Biochemist: The target is a response regulator receiver domain-containing protein from Bacillales: MEKIKVMLVDDNRELLDLMEEYFEDQSDLEVVGKAYNGNECIDFLNETIPDVLVLDIIMPHMDGLAVLSKIKENSKTKSVQVIMLTAFGQEDVTKKAVDLGASYFILKVSVK

The binder is a nanobody that starts as: QVQLQESGGGLVQPGGSLRLSCAASGFTSSNYAVGWFRQAPGKEREFVAASRWSGGSTNYADSVKGRFTISTDNAKNTVYLQMNSLNSGDTAVYYCAAGAYFPSEDTGFILFQYWGQGTQVTVSS

Folding the sequences together gives this model.
Amino acid sequence: MEKIKVMLVDDNRELLDLMEEYFEDQSDLEVVGKAYNGNECIDFLNETIPDVLVLDIIMPHMDGLAVLSKIKENSKTKSVQVIMLTAFGQEDVTKKAVDLGASYFILKVSVK
Amino acid sequence: QVQLQESGGGLVQPGGSLRLSCAASGFTSSNYAVGWFRQAPGKEREFVAASRWSGGSTNYADSVKGRFTISTDNAKNTVYLQMNSLNSGDTAVYYCAAGAYFPSEDTGFILFQYWGQGTQVTVSS
């Protein structure tokens, strides 16, 4: 049975390491890549097409929206399911992500 | 799969108390956190409180510290929000939420992916 291929994109390296460990404990998921900025994400996508991309919506210089736009404009990647990680106060950016074709949204909350 | 259903909302006078319940099911052996959010008319949804499903660490919004208490009862698959000293600013639809918890030494992260449908709390004189 083929595992669902997941790529993780967030500039928080500790969070991505923890998420990778969590997803790899799931028997039906495989983390096939991590990227810490939009450029690394696009470079990876030139080599490997995941089933799902988990993408932080707020990274320095709005890289999450730019990545999403590039993915949905490219016929090889437009079918990738993009899950956006959002935070409070990002309603305008979230609306743009919906318009660009994000598949799902998850609220990311930092706690003590 | 995870399912959440709130109950216990209602009309209460200023200074009063109310306890909200959230029936939670479908949690696996994964680390999960549970929490409460609220949304007043015309405002964005805001964080109220969060707790690990297994118990222990809790977090509160500054506006509710000392007045609200989140707790869990895993035997009953229930999350509670005890609300004391209520005022008109607490009027809102309250949502139970849950998701994966990612611990670290200094800061943890919760990805709130599951949401209830909400229960109305109205504080009026």

Where do they meet?

Structural biologist: Numbering each chain sequentially, the binder's CDR3 pairs backbone to backbone with the target strand at L107 to V111 and reaches a helical face bearing L15, L18, M19 and Y22. The binder's framework covers target F88. All structures and outcomes here are model predictions, and experiments might disagree.

Biochemist: Take F102→I, E105→D, T107→Y and Q113→I in the binder. F102 lies against that helical face, Q113 contacts target Y104 and I106, and the others only graze the target. Would binding suffer?

Structural biologist: Yes, predicted binding suffers badly, and no reliable pose emerges. Isoleucine may cover the helix less well than a flat ring, but four simultaneous substitutions obscure the cause.

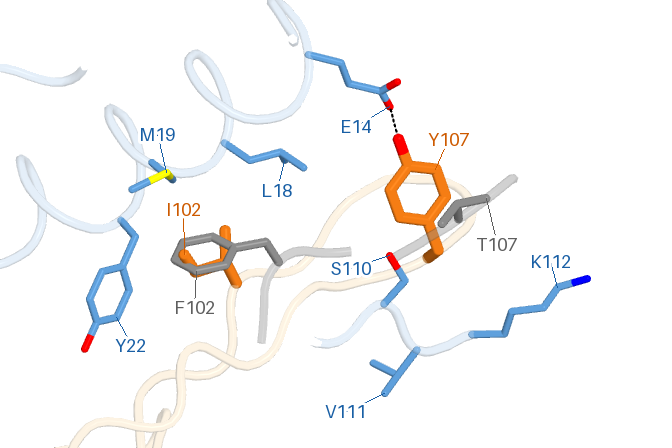
F102→I and T107→Y near target L18, M19, Y22 and V111, with old side chains gray, new ones orange and target residues blue. Throughout, dashed lines are the polar contacts of just the one model drawn; the text goes by what most predictions agree on, which may be fewer bonds.

Biochemist: Y32 in CDR1 brushes target Y22, while I110 pairs with target V109 and rests on V111. Do Y32→W and I110→M compromise binding?

Structural biologist: Yes, the prediction is weaker. M110 keeps isoleucine's contacts, but W32 makes no lasting contact and binder A100 leaves target Y22, so the bulkier ring may disturb that edge.

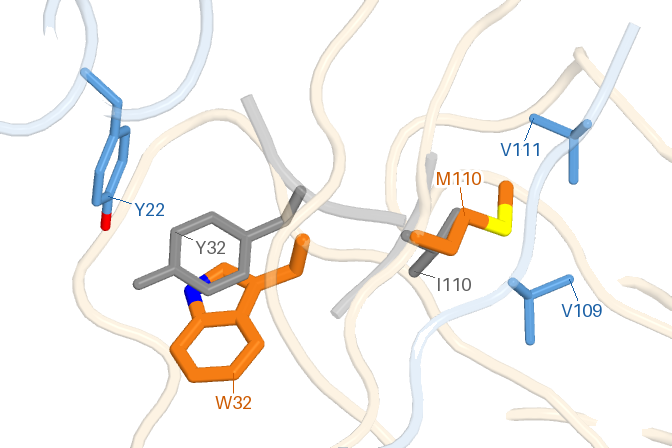
I110→M and Y32→W with target Y22, V109 and V111.

Biochemist: N59 in CDR2 rests on target V111, and T107 skims target S110 to K112. What's the verdict on N59→D with T107→N?

Structural biologist: Indifferent: no real change is predicted, so we keep the starting design. Both new residues only skim that stretch, suggesting that small polar groups contribute little there.

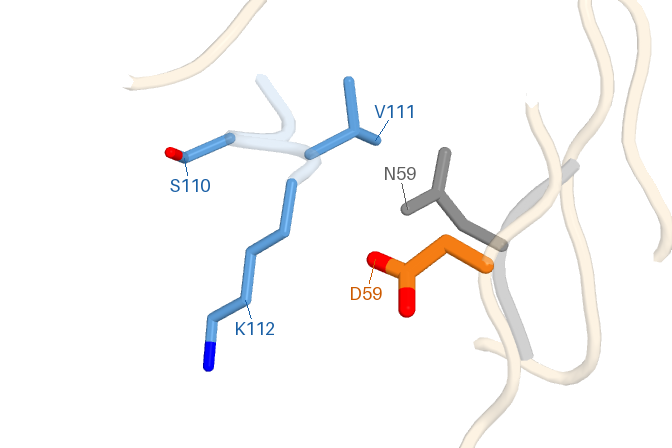
N59→D beside target S110, V111 and K112.

Biochemist: I'm considering ordering G99→E, F102→I, T107→Y and I110→V. G99 has no stable contact; the others sit at the helix and strand. Better or worse?

Structural biologist: Much worse, as predicted, with no dependable pose. Two hydrophobic contact residues shrink while a charge enters CDR3, and any of these could matter.

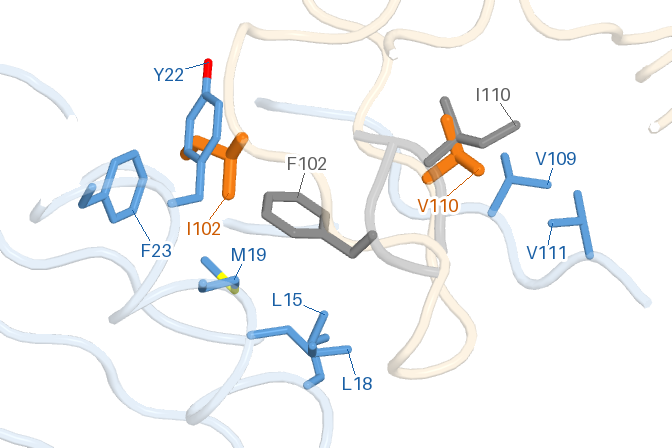
F102→I and I110→V, overlaid on the earlier design's pose, with target L15, Y22, V109 and V111.

Biochemist: Would binding suffer with S57→A, D106→P, G108→R and F109→Y? S57 and D106 graze target K112, G108 pairs with target V111, and F109 touches target N12, L15, K108 and S110.

Structural biologist: No, predicted binding improves, and all four carry forward into the current lead. R108 keeps the backbone bond, Y109 keeps its packing except against N12, and A57 and P106 have no steady contact. Adding proline and removing glycine could stiffen CDR3, though no substitution is isolated.

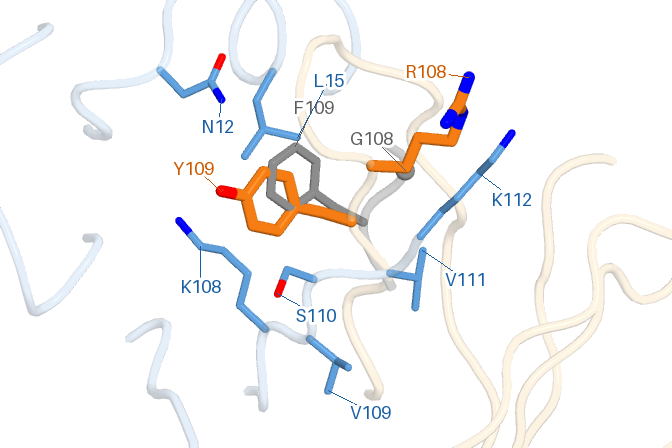
F109→Y and G108→R with target L15, K108, S110 and V111.

Biochemist: Do T28→N, F102→W, S104→T and R108→Y compromise that lead? T28 is off the interface, F102 covers the helix, S104 touches target E14 and L15, and R108 pairs with target V111.

Structural biologist: Yes, severely: the prediction yields no trustworthy pose. Tryptophan may be too large for the helical patch, although the other substitutions could contribute.

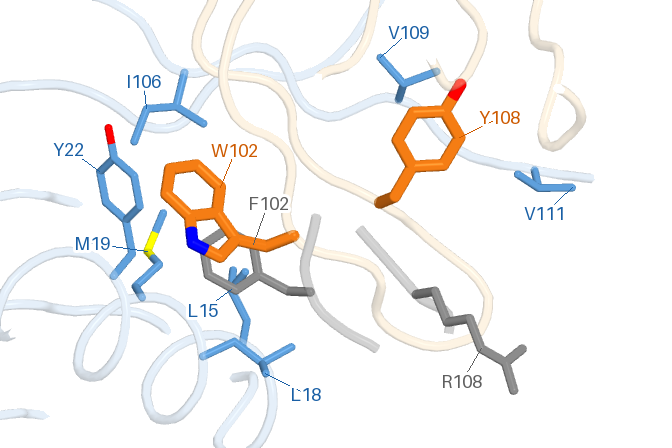
F102→W and R108→Y with target L15, M19, Y22 and V111.

Biochemist: What about N59→E with I110→Y? Both old residues touch target V111; N59 also hydrogen-bonds to target K112's backbone, and I110 to V109's.

Structural biologist: Unfavorable: far weaker predicted binding. Y110 retains the strand contacts, but E59 loses the K112 bond. Binder E105 also releases target E14, and binder L111 leaves target L85, hinting that CDR3 sits differently.

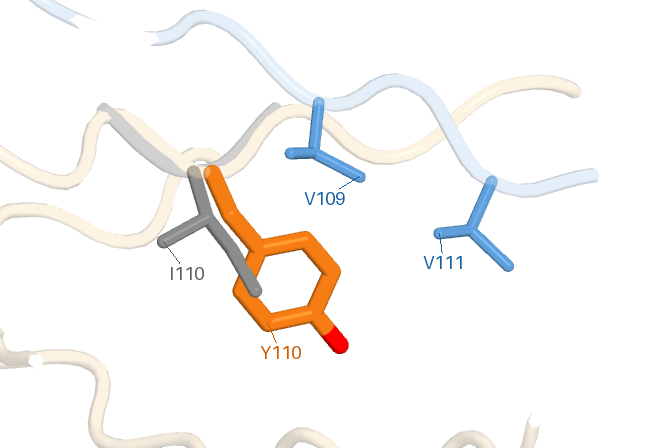
I110→Y beside target V109 and V111.

Biochemist: Should I order S29→D with L111→E? S29 has no steady contact, while L111 nestles among target L85, I106 and K108.

Structural biologist: Expected binding drops sharply, without a credible pose. Despite the nearby lysine, that pocket is largely hydrophobic, so burying a carboxylate is the likely cost.

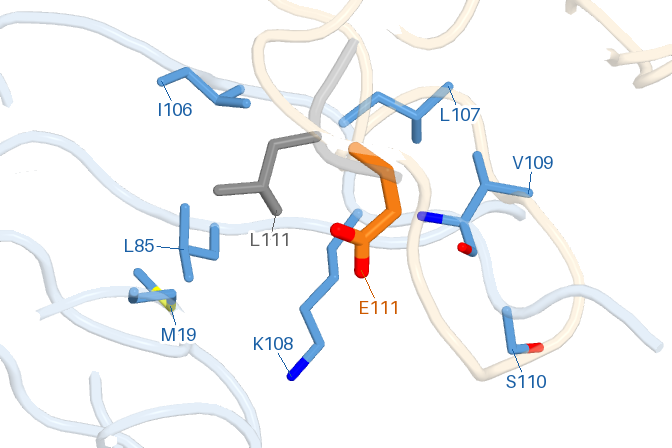
L111→E, overlaid on the earlier design's pose, with target M19, L85, I106 and K108.

Biochemist: F102 spans target L15, L18, M19 and Y22, and S104 touches target E14 and L15. Would F102→P with S104→F hurt?

Structural biologist: Yes, greatly, by prediction. P102 reaches only L18, and F104 merely grazes target E21. A few contacts form elsewhere, but the new ring apparently cannot replace the old one's coverage.

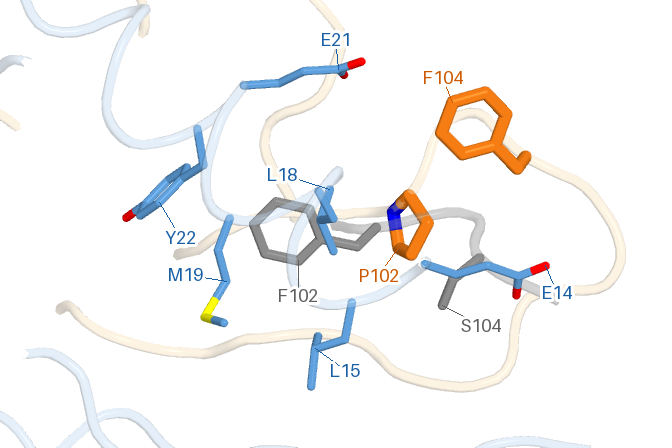
F102→P and S104→F with target E14, L18, E21 and Y22.

Biochemist: Do T28→V, F102→L, E105→D and Y109→I compromise binding? T28 makes no contact, F102 covers the helix, E105 has a backbone hydrogen bond with target E14, and Y109 touches target L15, K108 and S110.

Structural biologist: Yes, the computed loss is large. L102 keeps only L18 and Y22, I109 only L15, and neither V28 nor D105 engages. The aliphatic groups seem to cover too little surface.

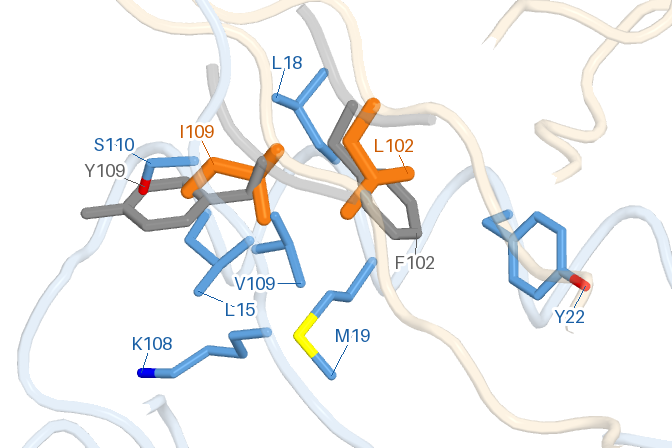
F102→L and Y109→I with target L15, L18, Y22 and K108.

Biochemist: What's the verdict on Y109→H with L111→I? Both old residues flank target K108, with L111 also reaching target L85 and I106.

Structural biologist: Strongly unfavorable in the prediction, with no settled pose. Histidine is smaller and more polar than tyrosine, and isoleucine branches nearer the backbone than leucine; either could spoil the fit.

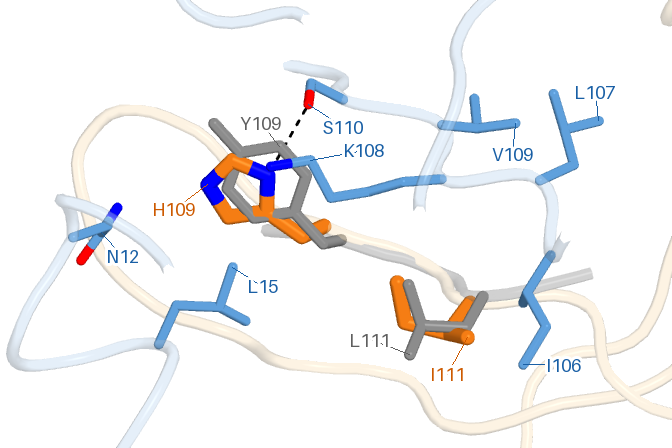
Y109→H and L111→I with target L15, I106, K108 and S110.

Biochemist: A100 touches target Y22, and L111 occupies the pocket by target L85. Is A100→L with L111→V a better or worse order?

Structural biologist: Far worse, the model suggests, and the pose is uncertain. Valine may underfill the pocket, while leucine may crowd Y22.

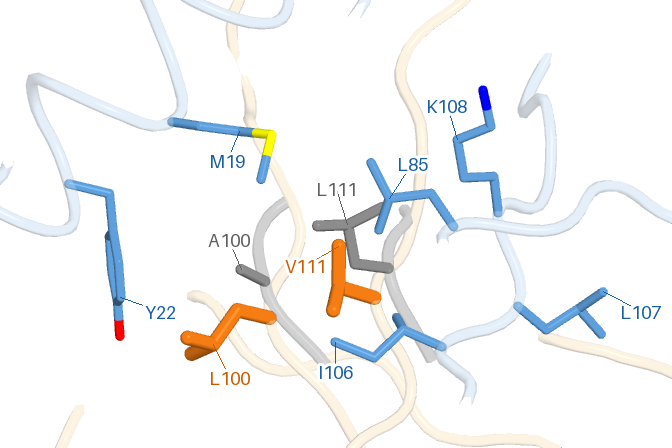
L111→V and A100→L with target M19, Y22, L85 and I106.

Biochemist: Would Y32→K, N59→K, I110→V and F112→Y weaken binding? Y32 brushes target Y22, N59 and I110 touch target V111, and F112 pairs with target L107 and rests on V109.

Structural biologist: Yes, substantially; no convincing pose is predicted. Two charges and a hydroxyl arrive near largely nonpolar surfaces, which is plausibly costly, though I cannot apportion blame.

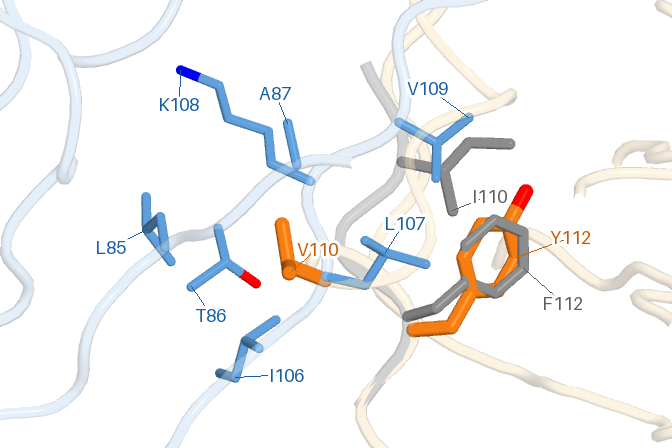
I110→V and F112→Y, overlaid on the earlier design's pose, with target L85, L107 and V109.

Biochemist: Does T28→L with N59→W compromise binding? T28 is away from the target, while N59 touches target V111 and bonds to K112's backbone.

Structural biologist: No, it's a predicted improvement, and both join the current lead. W59 gives up the hydrogen bond but still lies against V111, which may suit its broad ring. L28 makes no contact, yet nearby Y32 now packs against and hydrogen-bonds to target Y22. Either substitution could be responsible.

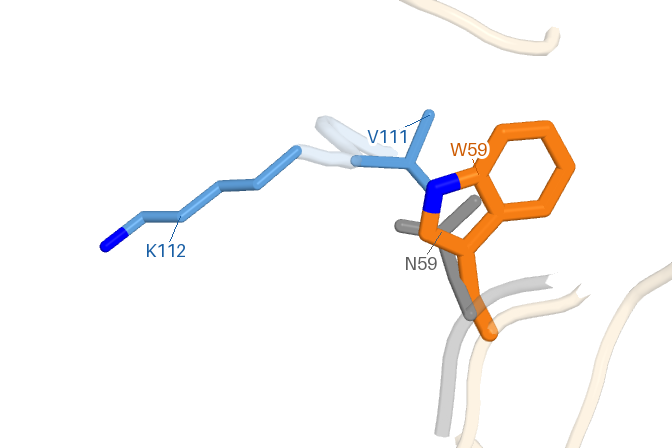
N59→W beside target V111 and K112.

Biochemist: How do F102→V and Y109→F fare? The old rings cover the helix and target L15, K108 and S110, respectively.

Structural biologist: Unfavorably, with much weaker modelled binding. F109 keeps tyrosine's contacts, whereas V102 loses target M19 and Y22. That makes the missing ring at 102 the likelier cause.

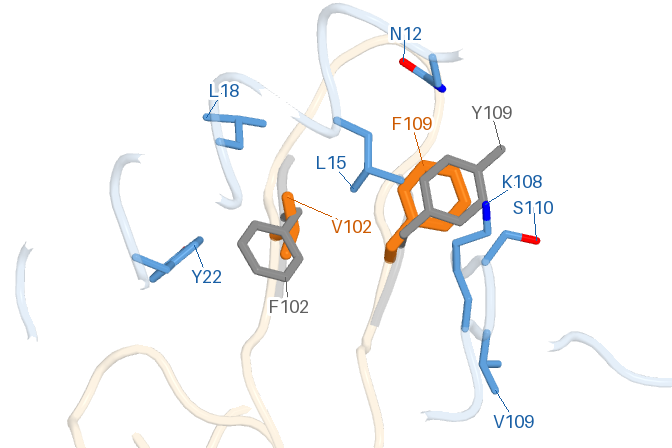
Y109→F and F102→V with target L15, L18, Y22 and K108.

Biochemist: Should I order E105→P with L111→E? E105 bonds to target E14, and L111 now touches target M19, L85 and K108.

Structural biologist: Predicted binding falls steeply, with no reliable pose. Proline lacks a backbone NH to donate, but both L111→E variants behave alike, pointing toward the buried charge.

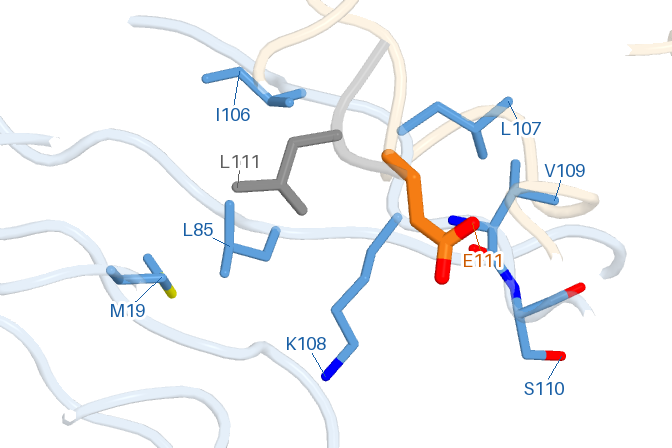
L111→E, overlaid on the earlier design's pose, with target M19, L85 and K108.

Biochemist: Would Y32→F, Y101→G, L111→Y and F112→L hurt? Y32 bonds to target Y22, Y101 grazes target V111, L111 fills its pocket, and F112 rests on target V109.

Structural biologist: Yes, the expected loss is large and the pose unresolved. F32 lacks the hydroxyl, glycine may loosen the loop, and tyrosine may overfill the pocket.

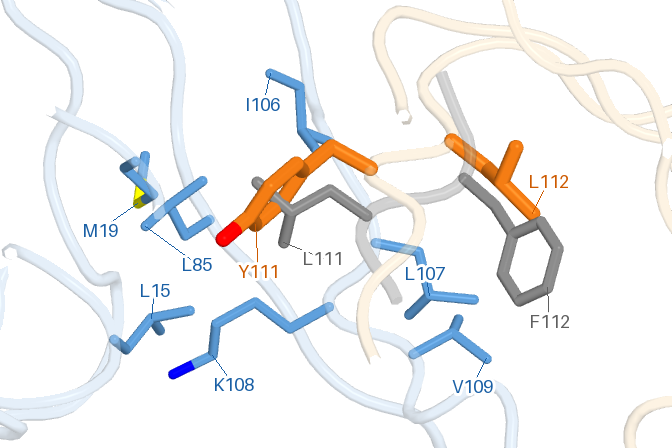
L111→Y and F112→L with target M19, L85, L107 and V109.

Biochemist: Do S104→K, T107→M, I110→L and F112→L compromise binding? S104 touches target E14 and L15, T107 touches target S110, and I110 and F112 pair with the strand.

Structural biologist: Yes, heavily, in the prediction. K104 gains a salt bridge to E14, and the other three keep their contacts. However, binder Y32 leaves target Y22 and binder F37 leaves target L107. Those shifts may matter, but the contacts don't fully explain so large a drop.

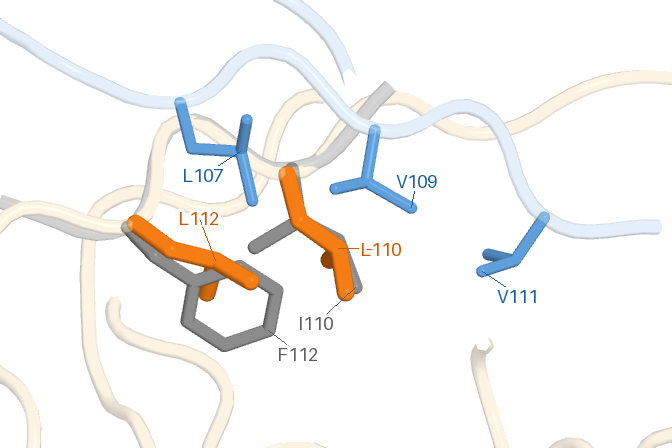
I110→L and F112→L with target L107, V109 and V111.

Biochemist: What's the verdict on F102→L, Y109→N, I110→F and Q113→Y? F102 and Y109 share target L15, I110 rests on target V111, and Q113 grazes target I106.

Structural biologist: Unfavorable: far weaker predicted binding. N109 hydrogen-bonds to target S110, Y113 bonds to target Y22, and F110 adds packing against target V109. But L102 loses L15 and M19, and N109 loses target K108, so lost aromatic coverage probably outweighs those gains.

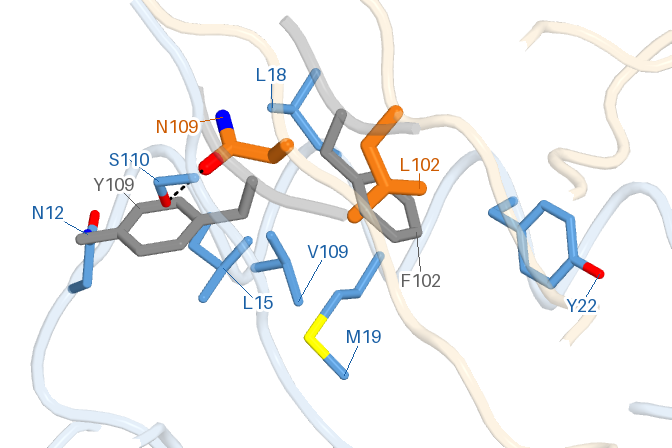
Y109→N and F102→L with target L15, M19, Y22 and S110.

Biochemist: Which design comes out best overall?

Structural biologist: The one carrying T28→L, S57→A, N59→W, D106→P, G108→R and F109→Y. It has a confidently modelled interface and far better predicted binding than the start: QVQLQESGGGLVQPGGSLRLSCAASGFLSSNYAVGWFRQAPGKEREFVAASRWSGGATWYADSVKGRFTISTDNAKNTVYLQMNSLNSGDTAVYYCAAGAYFPSEPTRYILFQYWGQGTQVTVSS

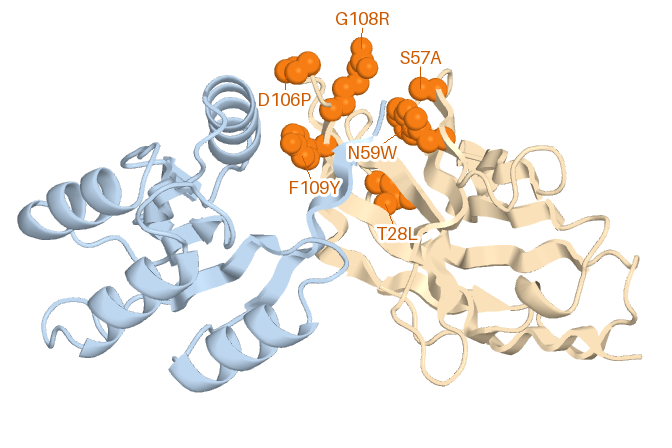
The final complex, with the target pale blue, the binder pale orange and side chains differing from the start as orange spheres.

Biochemist: So what does this target want?

Structural biologist: The predictions favor a CDR3 that pairs through binder positions 108, 110 and 112 with target V111, V109 and L107, retaining I110 and F112. They favor phenylalanine at 102 across the hydrophobic helix, leucine at 111 in the pocket by target M19 and L85, and tyrosine or phenylalanine at 109 between target L15 and K108. Around that core, binder Y32 and a small A100 meet target Y22, W59 covers target V111, and framework F37, F47 and W115 cover target F88 and L107.

They disfavor replacing F102, putting charge or a different shape at 111, and trading aromatic coverage for isolated polar bonds. Every variant combines substitutions, so these preferences remain inferences.